The site on this phage tail assembly chaperone protein (E, or 41 or 14, from the FCB group) posed a problem of mixed chemistry. An antibody Fv had to cover hydrophobic side chains on helices while accommodating basic residues, acidic residues and glycine-rich loops that offer little but backbone.

Target sequence: MDYTLIVPVQKVGGEKIETVTVKESYTGRDTKAIGNSGGEGSAMIALVVAATGLSENTVLNMDARDVRKIVGIAKNFLADGEA

Starting Fv: VH: QVQLVQSGAEVKKPGASVKVSCKAFGYTFLAYRIHWVRQAPGQGLEWVGWISAKYGDTNYAQKFQGRVTMTRDTSISTAYMELSRLRSDDTAVYYCARGRFFFGPLSIWGQGTMVTVSS VL: DIQMTQSPSSVSASVGDRVTIACRASESIYKNVNWYQQRPGKAPQLLIYAAKKLKSGVPSRFSGSGSGTDFTLTINSLQPEDFATYYCQQDYIGDSTFGGGTKLEIK

Here is the predicted structure of the unmutated complex.
């Protein structure tokens, strides 16, 4: 599903991004990357990387509100939602 | 069996502090957050905040910022909520509840702890 | 802060009736709504999460719907044990908030 950024972000290499696609299927590799992050802030970044396919550097340059909103969408597609 | 068991009822005077405990059974304590939710007599539910069992970091509702402190002891699978500078309108049942690492539903609730603040 | 406006505050109904409870978020929260049932003297219990997913063991007469700002809980063919207070909750980002509650009473 598509999410429109509050603040557009610039990719490494110059492309300006105004919308991102949040994927709905996640792999065990995605789950491992999120679980190894070492803190809640790092886990949020790892989830956005997994969800959007953007590089970590691009995600680190996103507005914090956009990071949080993408997490709020993507968390609904992780396993064991009622847990 | 998965459950959360809370400490007993408290009666306090205005200006005092209260610390409520919440002991977890039957699941991996470190894998979840513990949320605190209160309910004044005859009123609705009010979210107070959460603590991450693994990391110890917290997020409090703005209304309670500066008066609430949440902690945990991972060696005994127990979370705590301390509310300071008590007022009569803090009289409520305080519940702990388990939530997933990222925000999710509150799937398991403790039995509640009545805190009464009166002069 | 995301406010959750729940309506009605109370409803009288009979066994067998269909009851709909509404919850409106002050901004779009996608599907980040949970519904809880609270019987008198008891802790709340989760019924529905992610707007429409039933918790394990919850009877199929309960259903949830909505996305964005407008959400509903529906109880089809009301049973005696369904007389309770119901709460919605947003769990989108940052803080969480509950709706004001809907007391479901026997007519």
């Amino acid at each position: 599903m598509d999410y429109t950024l509050i603040v557009p972000v610039q990719k490494v290499g110059g492309e300006k991004i105004e919308t991102v696609t949040v994927k709905e299927s996640y792999t065990g590799r995605d789950t491992k990357a999120i679980g190894n992050s070492g803190g809640e802030g790092s886990a949020m970044i790892a989830l956005v990387v997994a969800a959007t396919g953007l590089s970590e550097n691009t995600v680190l340059n996103m507005d914090a509100r956009d990071v949080r909103k993408i997490v709020g969408i993507a968390k609904n597609f992780l396993a064991d939602g009622e847990a | 069996q998965v459950q959360l068991v809370q400490s007993g009822a408290e009666v306090k005077k205005p200006g005092a502090s209260v610390k409520v405990s919440c002991k977890a059974f039957g699941y991996t304590f470190l894998a979840y957050r513990i949320h605190w939710v209160r309910q004044a007599p005859g009123q609705g539910l009010e979210w107070v905040g959460w603590i991450s069992a693994k990391y110890g970091d917290t997020n409090y509702a703005q209304k309670f910022q500066g008066r609430v402190t949440m902690t945990r002891d991972t060696s005994i699978s127990t979370a705590y909520m301390e509310l300071s500078r008590l007022r009569s309108d803090d009289t409520a049942v305080y519940y702990c509840a388990r939530g997933r690492f990222f925000f999710g539903p509150l799937s398991i609730w403790g039995q509640g702890t009545m805190v009464t603040v009166s002069s | 802060d995301i406010q959750m406006t729940q309506s009605p505050s109370s409803v009288s109904a009979s066994v067998g009736d269909r009851v709909t409870i509404a919850c409106r978020a002050s901004e779009s929260i996608y599907k980040n709504v949970n519904w809880y049932q609270q019987r008198p003297g008891k802790a709340p219990q989760l019924l529905i999460y992610a707007a429409k997913k039933l918790k394990s063991g919850v009877p199929s007469r309960f259903s949830g719907s909505g996305s964005g700002t407008d959400f509903t809980l529906t109880i089809n063919s009301l049973q005696p044990e369904d007389f309770a207070t119901y709460y919605c909750q947003q769990d989108y980002i940052g803080d969480s908030t509950f709706g004001g509650g809907t007391k479901l009473e026997i007519k």

Structures and outcomes alike were computed, not measured, with binding predicted from a model's assessment of the interface. Numbering is sequential along each chain, and binder residues are marked heavy or light. Each trial mutated the best design so far, termed the template.

Trial 1 combined heavy Arg98Met/Phe101Asp/Ser107Thr with light Tyr49Phe. Heavy Arg98 grazed target Ala83, whose backbone was hydrogen-bonded by heavy Ser107. Heavy Phe101 lay against target Glu40 and Ala43, and light Tyr49 against target Gly81 and Glu82. The modelled interface deteriorated, and no reliable pose emerged. Placing a carboxylate beside target Glu40 was one plausible cause.

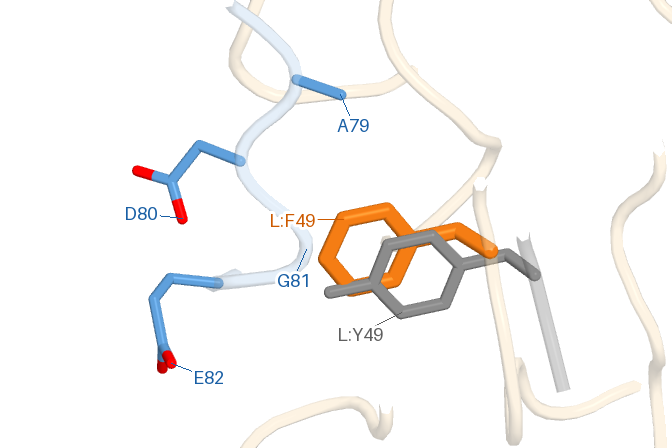
Light Tyr49Phe near target residues Ala79 to Glu82, with the old side chain gray, the new one orange and the target blue. In every panel, a dashed line is a polar contact in that particular model; the discussion ignores those that don't recur across predictions.

Trial 2 introduced light Tyr92Leu/Ile93Thr, where the tyrosine had contacted target Lys69 and Gly72 and the isoleucine target Arg68. Predicted affinity decreased. The pose was too uncertain to assign contacts, but polar threonine may have been a poor substitute for a hydrocarbon side chain.

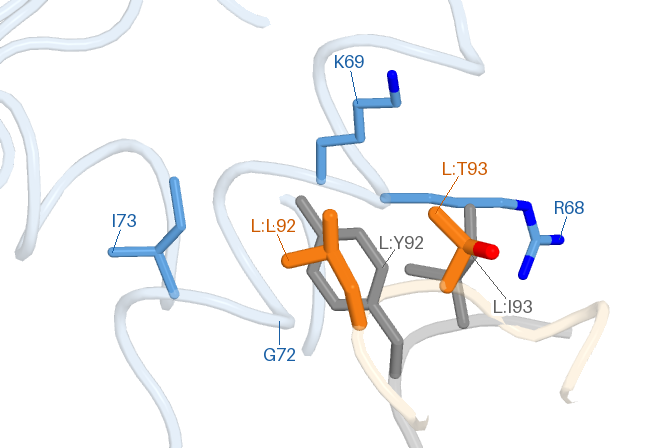
Light Tyr92Leu/Ile93Thr beside target Arg68, Lys69, Gly72 and Ile73.

In trial 3, heavy Tyr55Thr/Arg100Val replaced a ring resting on target Gly38 and Gly39 and an arginine that skimmed target Lys75 and the C-terminal tail. The pair was predicted to be tolerated, without gain, and was not retained. Heavy Thr55 had no stable partner and heavy Val100 only brushed target Glu82. A new hydrogen bond from light Lys53 to the target Asn76 backbone may have offset the lost packing.

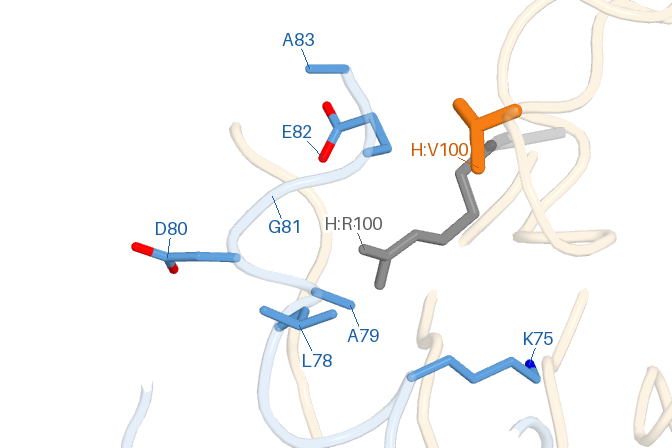
Heavy Arg100Val with target Lys75 and Leu78 to Ala83.

Trial 4 paired heavy Phe101Tyr, at the contact with target Glu40 and Ala43, with light Asn32Leu, where the amide had hydrogen-bonded to target Asn76 and the Gly72 backbone. The modelled interaction became much weaker, with no dependable pose. Leucine cannot make those hydrogen bonds, although the added tyrosine hydroxyl could also have contributed.

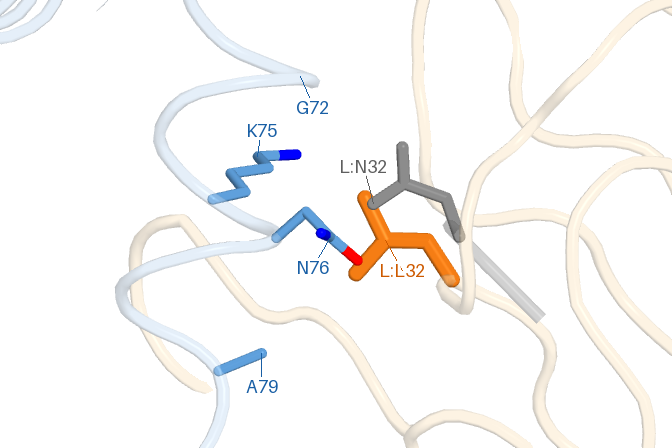
Light Asn32Leu among target Gly72, Lys75, Asn76 and Ala79.

Trial 5 tested heavy Gly99Ile/Phe101Lys with light Asn32Leu/Tyr49Asn. Besides the two positions just described, this altered a glycine marginally touching target Ala83 and the ring against target Gly81 and Glu82. The set was predicted to diminish binding. Its contacts could not be established, but removing two aromatic surfaces and a hydrogen-bonded amide was probably costly.

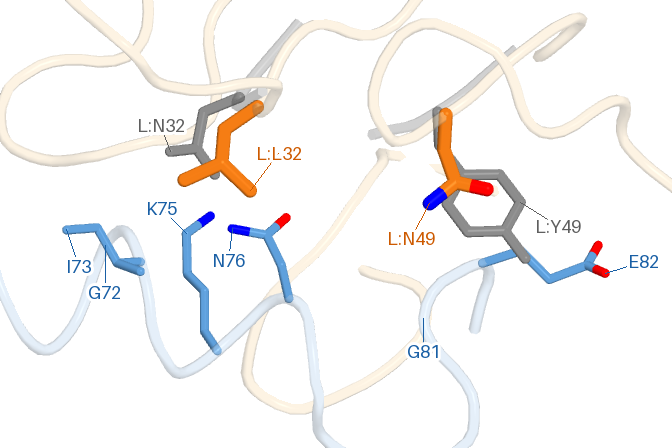
Light Asn32Leu/Tyr49Asn laid onto the template's pose, near target Gly72, Asn76, Gly81 and Glu82.

Trial 6 made heavy Arg33His/Arg98Phe/Arg100Glu and light Glu27Arg. Heavy Arg33 and light Glu27 had formed salt bridges with target Glu40 and Lys69, respectively, while the other two arginines lay loosely by the target's tail. Predicted affinity fell and the pose was unresolved. The likely reason was electrostatic, since both bridges lost their binder partner and each reversed charge could have faced a like charge.

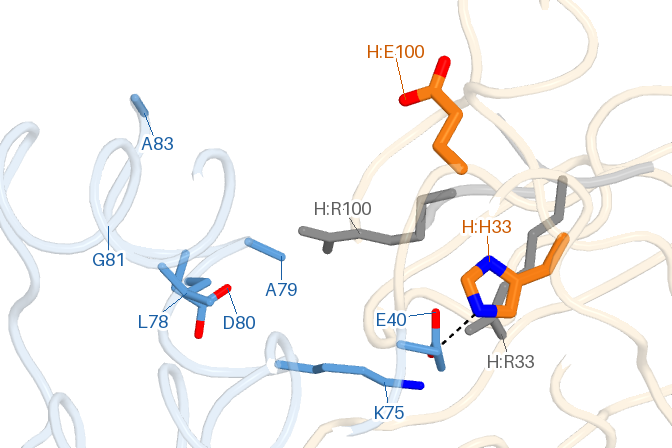
Heavy Arg33His/Arg100Glu with target Glu40, Lys75, Asp80 and neighbouring residues.

In trial 7, heavy Tyr55Trp/Asp57Glu changed the ring over target Gly38 and Gly39 and a carboxylate close to target Glu40. The modelled interface improved, and the variant became the template. Heavy Trp55 covered both glycines and reached target Glu40, which heavy Glu57 also lay against despite their like charges. The added packing apparently outweighed several contacts lost at the tail.

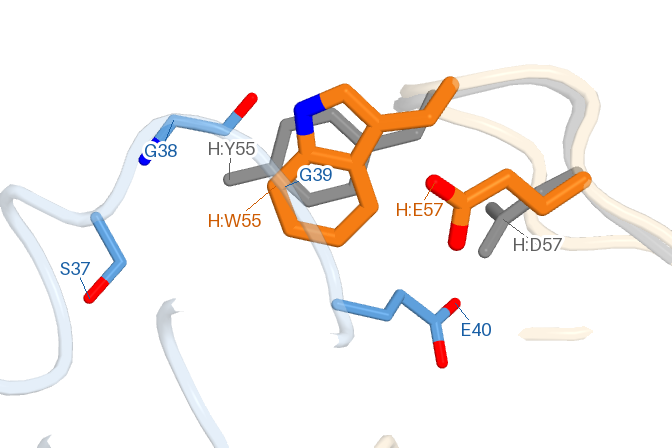
Heavy Tyr55Trp/Asp57Glu against target Ser37 to Glu40.

Trial 8 joined heavy Pro105Arg to light Tyr30Phe. The proline had touched target Glu82, and the tyrosine target Met1, Ile73 and Asn76. This pair was predicted to boost binding and was carried forward. Both new residues kept those contacts, while heavy Arg105 hydrogen-bonded to the target Gly81 backbone and light Phe30 reached target Phe77. Either the new donor or the less polar ring may have helped, even though the salt bridge from light Asp91 to target Lys75 lapsed.

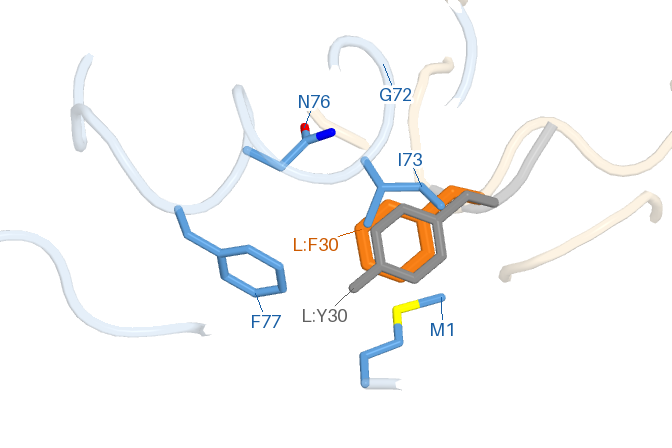
Light Tyr30Phe beside target Met1, Ile73, Asn76 and Phe77.

Trial 9 examined light Tyr49Gln/Ala50Leu. The tyrosine had covered target Gly81 and Glu82 and hydrogen-bonded to the latter's backbone, whereas the alanine scarcely reached target Asn76. The modelled interaction weakened. Light Leu50 now met target Asn76, but light Gln49 kept only a marginal contact, and heavy Arg105 switched to a salt bridge with target Asp80. A looser hold on target Gly81 and Glu82 probably explained the decline.

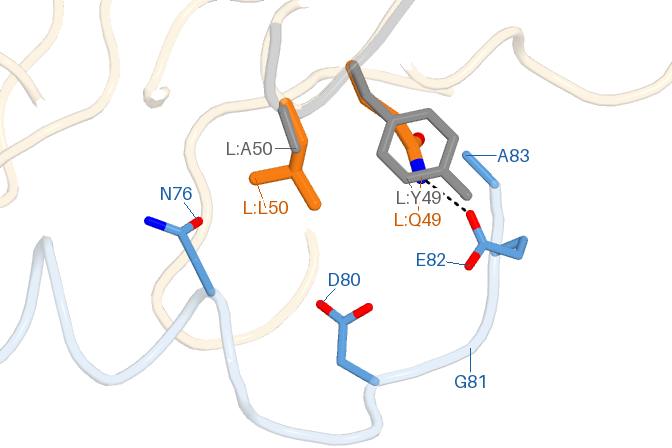
Light Tyr49Gln/Ala50Leu near target Asn76 and Asp80 to Ala83.

In trial 10, heavy Phe101Ile and light Ile93Val shortened side chains touching target Glu40 and Ala43, and target Arg68 and Lys69, respectively. Predicted affinity increased, giving a new template. Heavy Ile101 retained only target Glu40, and light Val93 kept both partners, so the contacts did not explain the gain.

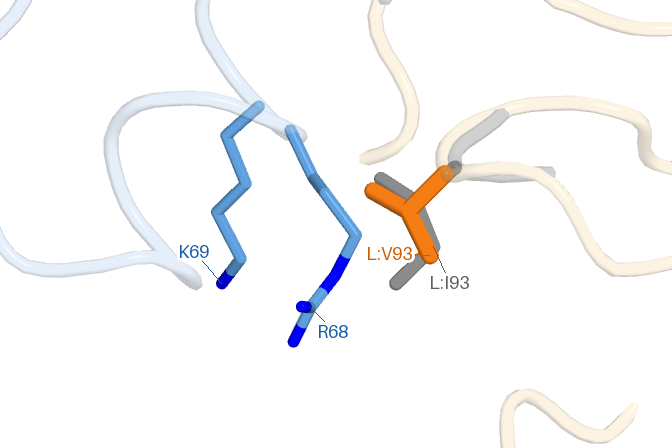
Light Ile93Val next to target Arg68 and Lys69.

Trial 11 combined heavy Trp55His with light Ser56Asn. The tryptophan had spanned target Gly38 to Glu40, and the serine had hydrogen-bonded to target Glu82. Predicted binding was essentially unchanged, and the template stood. Heavy His55 touched only target Gly39 and light Asn56 had no lasting contact, suggesting some latitude at both positions.

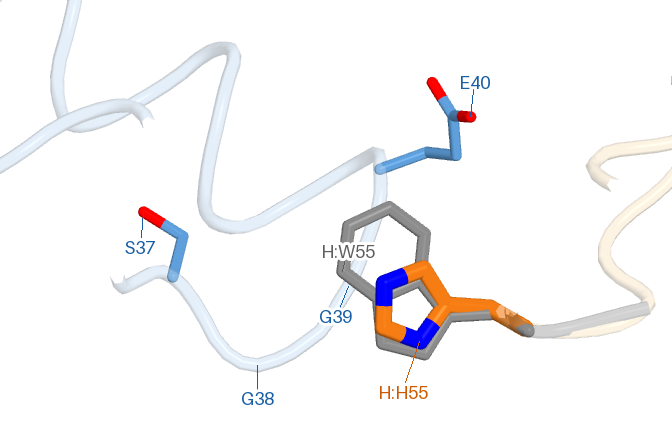
Heavy Trp55His over target Ser37 to Glu40.

Trial 12 comprised heavy Leu30Thr/Trp50Phe and light Tyr92Gly/Gly94Leu. Heavy Trp50 had contacted target Glu40, and light Tyr92 had lain on target Lys69 and Gly72, with a backbone hydrogen bond to Lys75. The other two had no regular partner. The set was predicted to be advantageous and was adopted. Light Leu94 contacted target Met44 and Arg68, light Val93 shifted onto target Met44 and Val71, and light Asp91 regained its salt bridge. Heavy Phe50 stayed on target Glu40, and heavy Thr30 remained unengaged. Light Gly92, itself nearly out of contact, may have let the loop settle onto the hydrophobic patch, although no mutation was isolated.

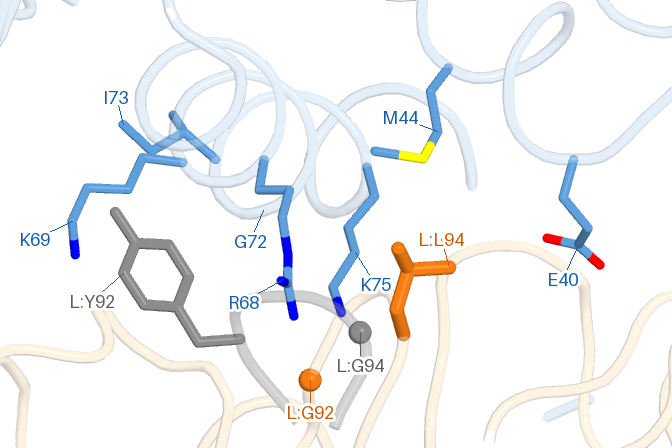
Light Tyr92Gly/Gly94Leu with target Met44, Arg68, Lys69, Gly72 and Lys75.

Trial 13 applied heavy Arg100Asn and light Asp91Glu. The arginine had rested on target Ala83, and the aspartate had held target Lys75 through a salt bridge and a backbone hydrogen bond. The modelled interface deteriorated sharply. Light Glu91 preserved both interactions, while heavy Asn100 only grazed target Ala83 and heavy Phe50 left target Glu40. These changes hardly accounted for so large an effect, though the longer carboxylate may have strained the fit.

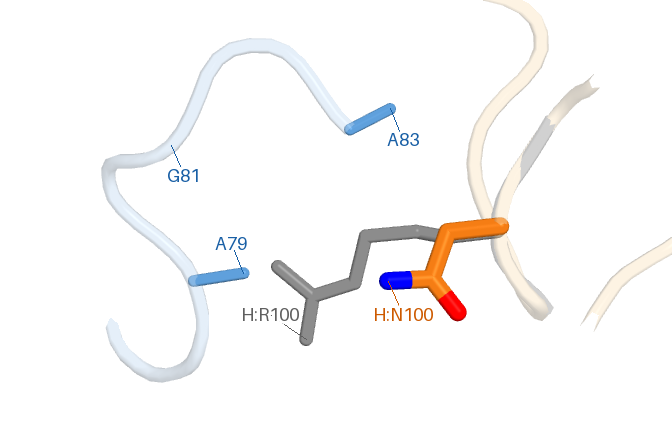
Heavy Arg100Asn near target Ala79, Gly81 and Ala83.

In trial 14, heavy Arg33Ser and light Gly92Pro replaced the salt-bridge partner of target Glu40 and a glycine just touching target Lys75. The pair was predicted to be severely damaging. Light Pro92 gained a backbone hydrogen bond to that lysine, but heavy Ser33 did not engage the target, and heavy Ile101 also lost target Glu40. The missing salt bridge was the likeliest cause, though proline could also have constrained the loop.

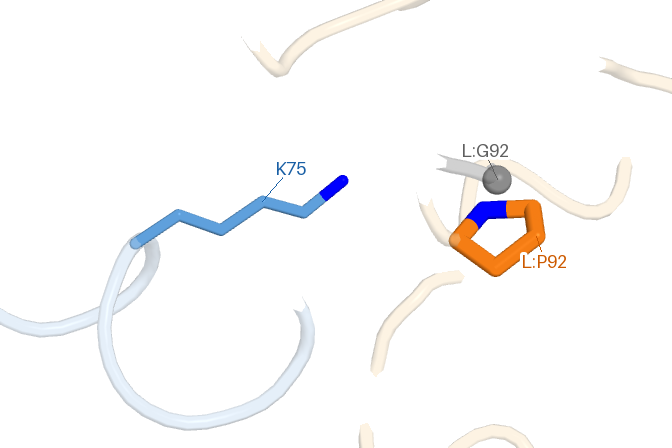
Light Gly92Pro beside target Lys75.

Trial 15 tested heavy Glu57Leu/Arg105Lys. The glutamate had lain against target Gly39 and Glu40, hydrogen-bonding to the latter's backbone, and the arginine had bonded to the target Gly81 backbone and touched Glu82. Predicted affinity decreased. Heavy Leu57 retained only packing against target Glu40, and heavy Lys105 paired with target Asp80. As in trial 9, that salt bridge apparently did not compensate for lost bonds to the target backbone.

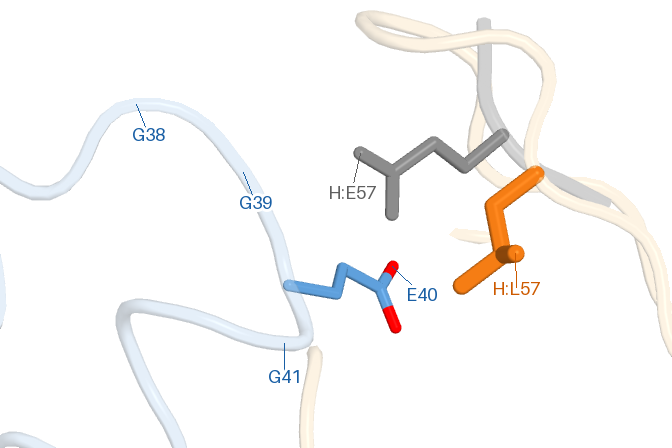
Heavy Glu57Leu against target Gly38 to Gly41.

The best design came from trial 12, with a confidently modelled interface and predicted binding far stronger than at the start. It carried heavy Leu30Thr/Trp50Phe/Tyr55Trp/Asp57Glu/Phe101Ile/Pro105Arg and light Tyr30Phe/Tyr92Gly/Ile93Val/Gly94Leu.

Final Fv: VH: QVQLVQSGAEVKKPGASVKVSCKAFGYTFTAYRIHWVRQAPGQGLEWVGFISAKWGETNYAQKFQGRVTMTRDTSISTAYMELSRLRSDDTAVYYCARGRIFFGRLSIWGQGTMVTVSS VL: DIQMTQSPSSVSASVGDRVTIACRASESIFKNVNWYQQRPGKAPQLLIYAAKKLKSGVPSRFSGSGSGTDFTLTINSLQPEDFATYYCQQDGVLDSTFGGGTKLEIK

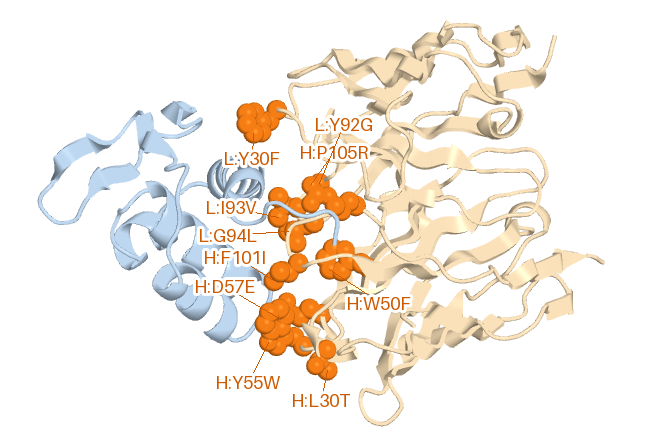
The final complex, with the target pale blue, the binder pale orange and side chains that differ from the start as orange spheres.

Overall, the predictions favored a hydrophobic centre bordered by closely fitted polar contacts. Heavy Phe102, never varied, covered a target patch including Met44, Leu47 and Val71. It was supported by aliphatic residues at light 93 and 94, following a glycine at 92, and by light Phe30 on target Met1 and Ile73. The favored charge pairs were heavy Arg33 with target Glu40, light Asp91 with target Lys75, and light Glu27 with target Lys69. Target backbone was engaged by heavy Glu57 and Arg105 and by light Asn32 and Tyr49, while heavy 55 appeared more permissive. Although mutations were always tested in groups, the predictions argued against polar or charged residues at heavy 101, leucine at light 32, disturbing those charge pairs, and trading backbone hydrogen bonds for a salt bridge to target Asp80.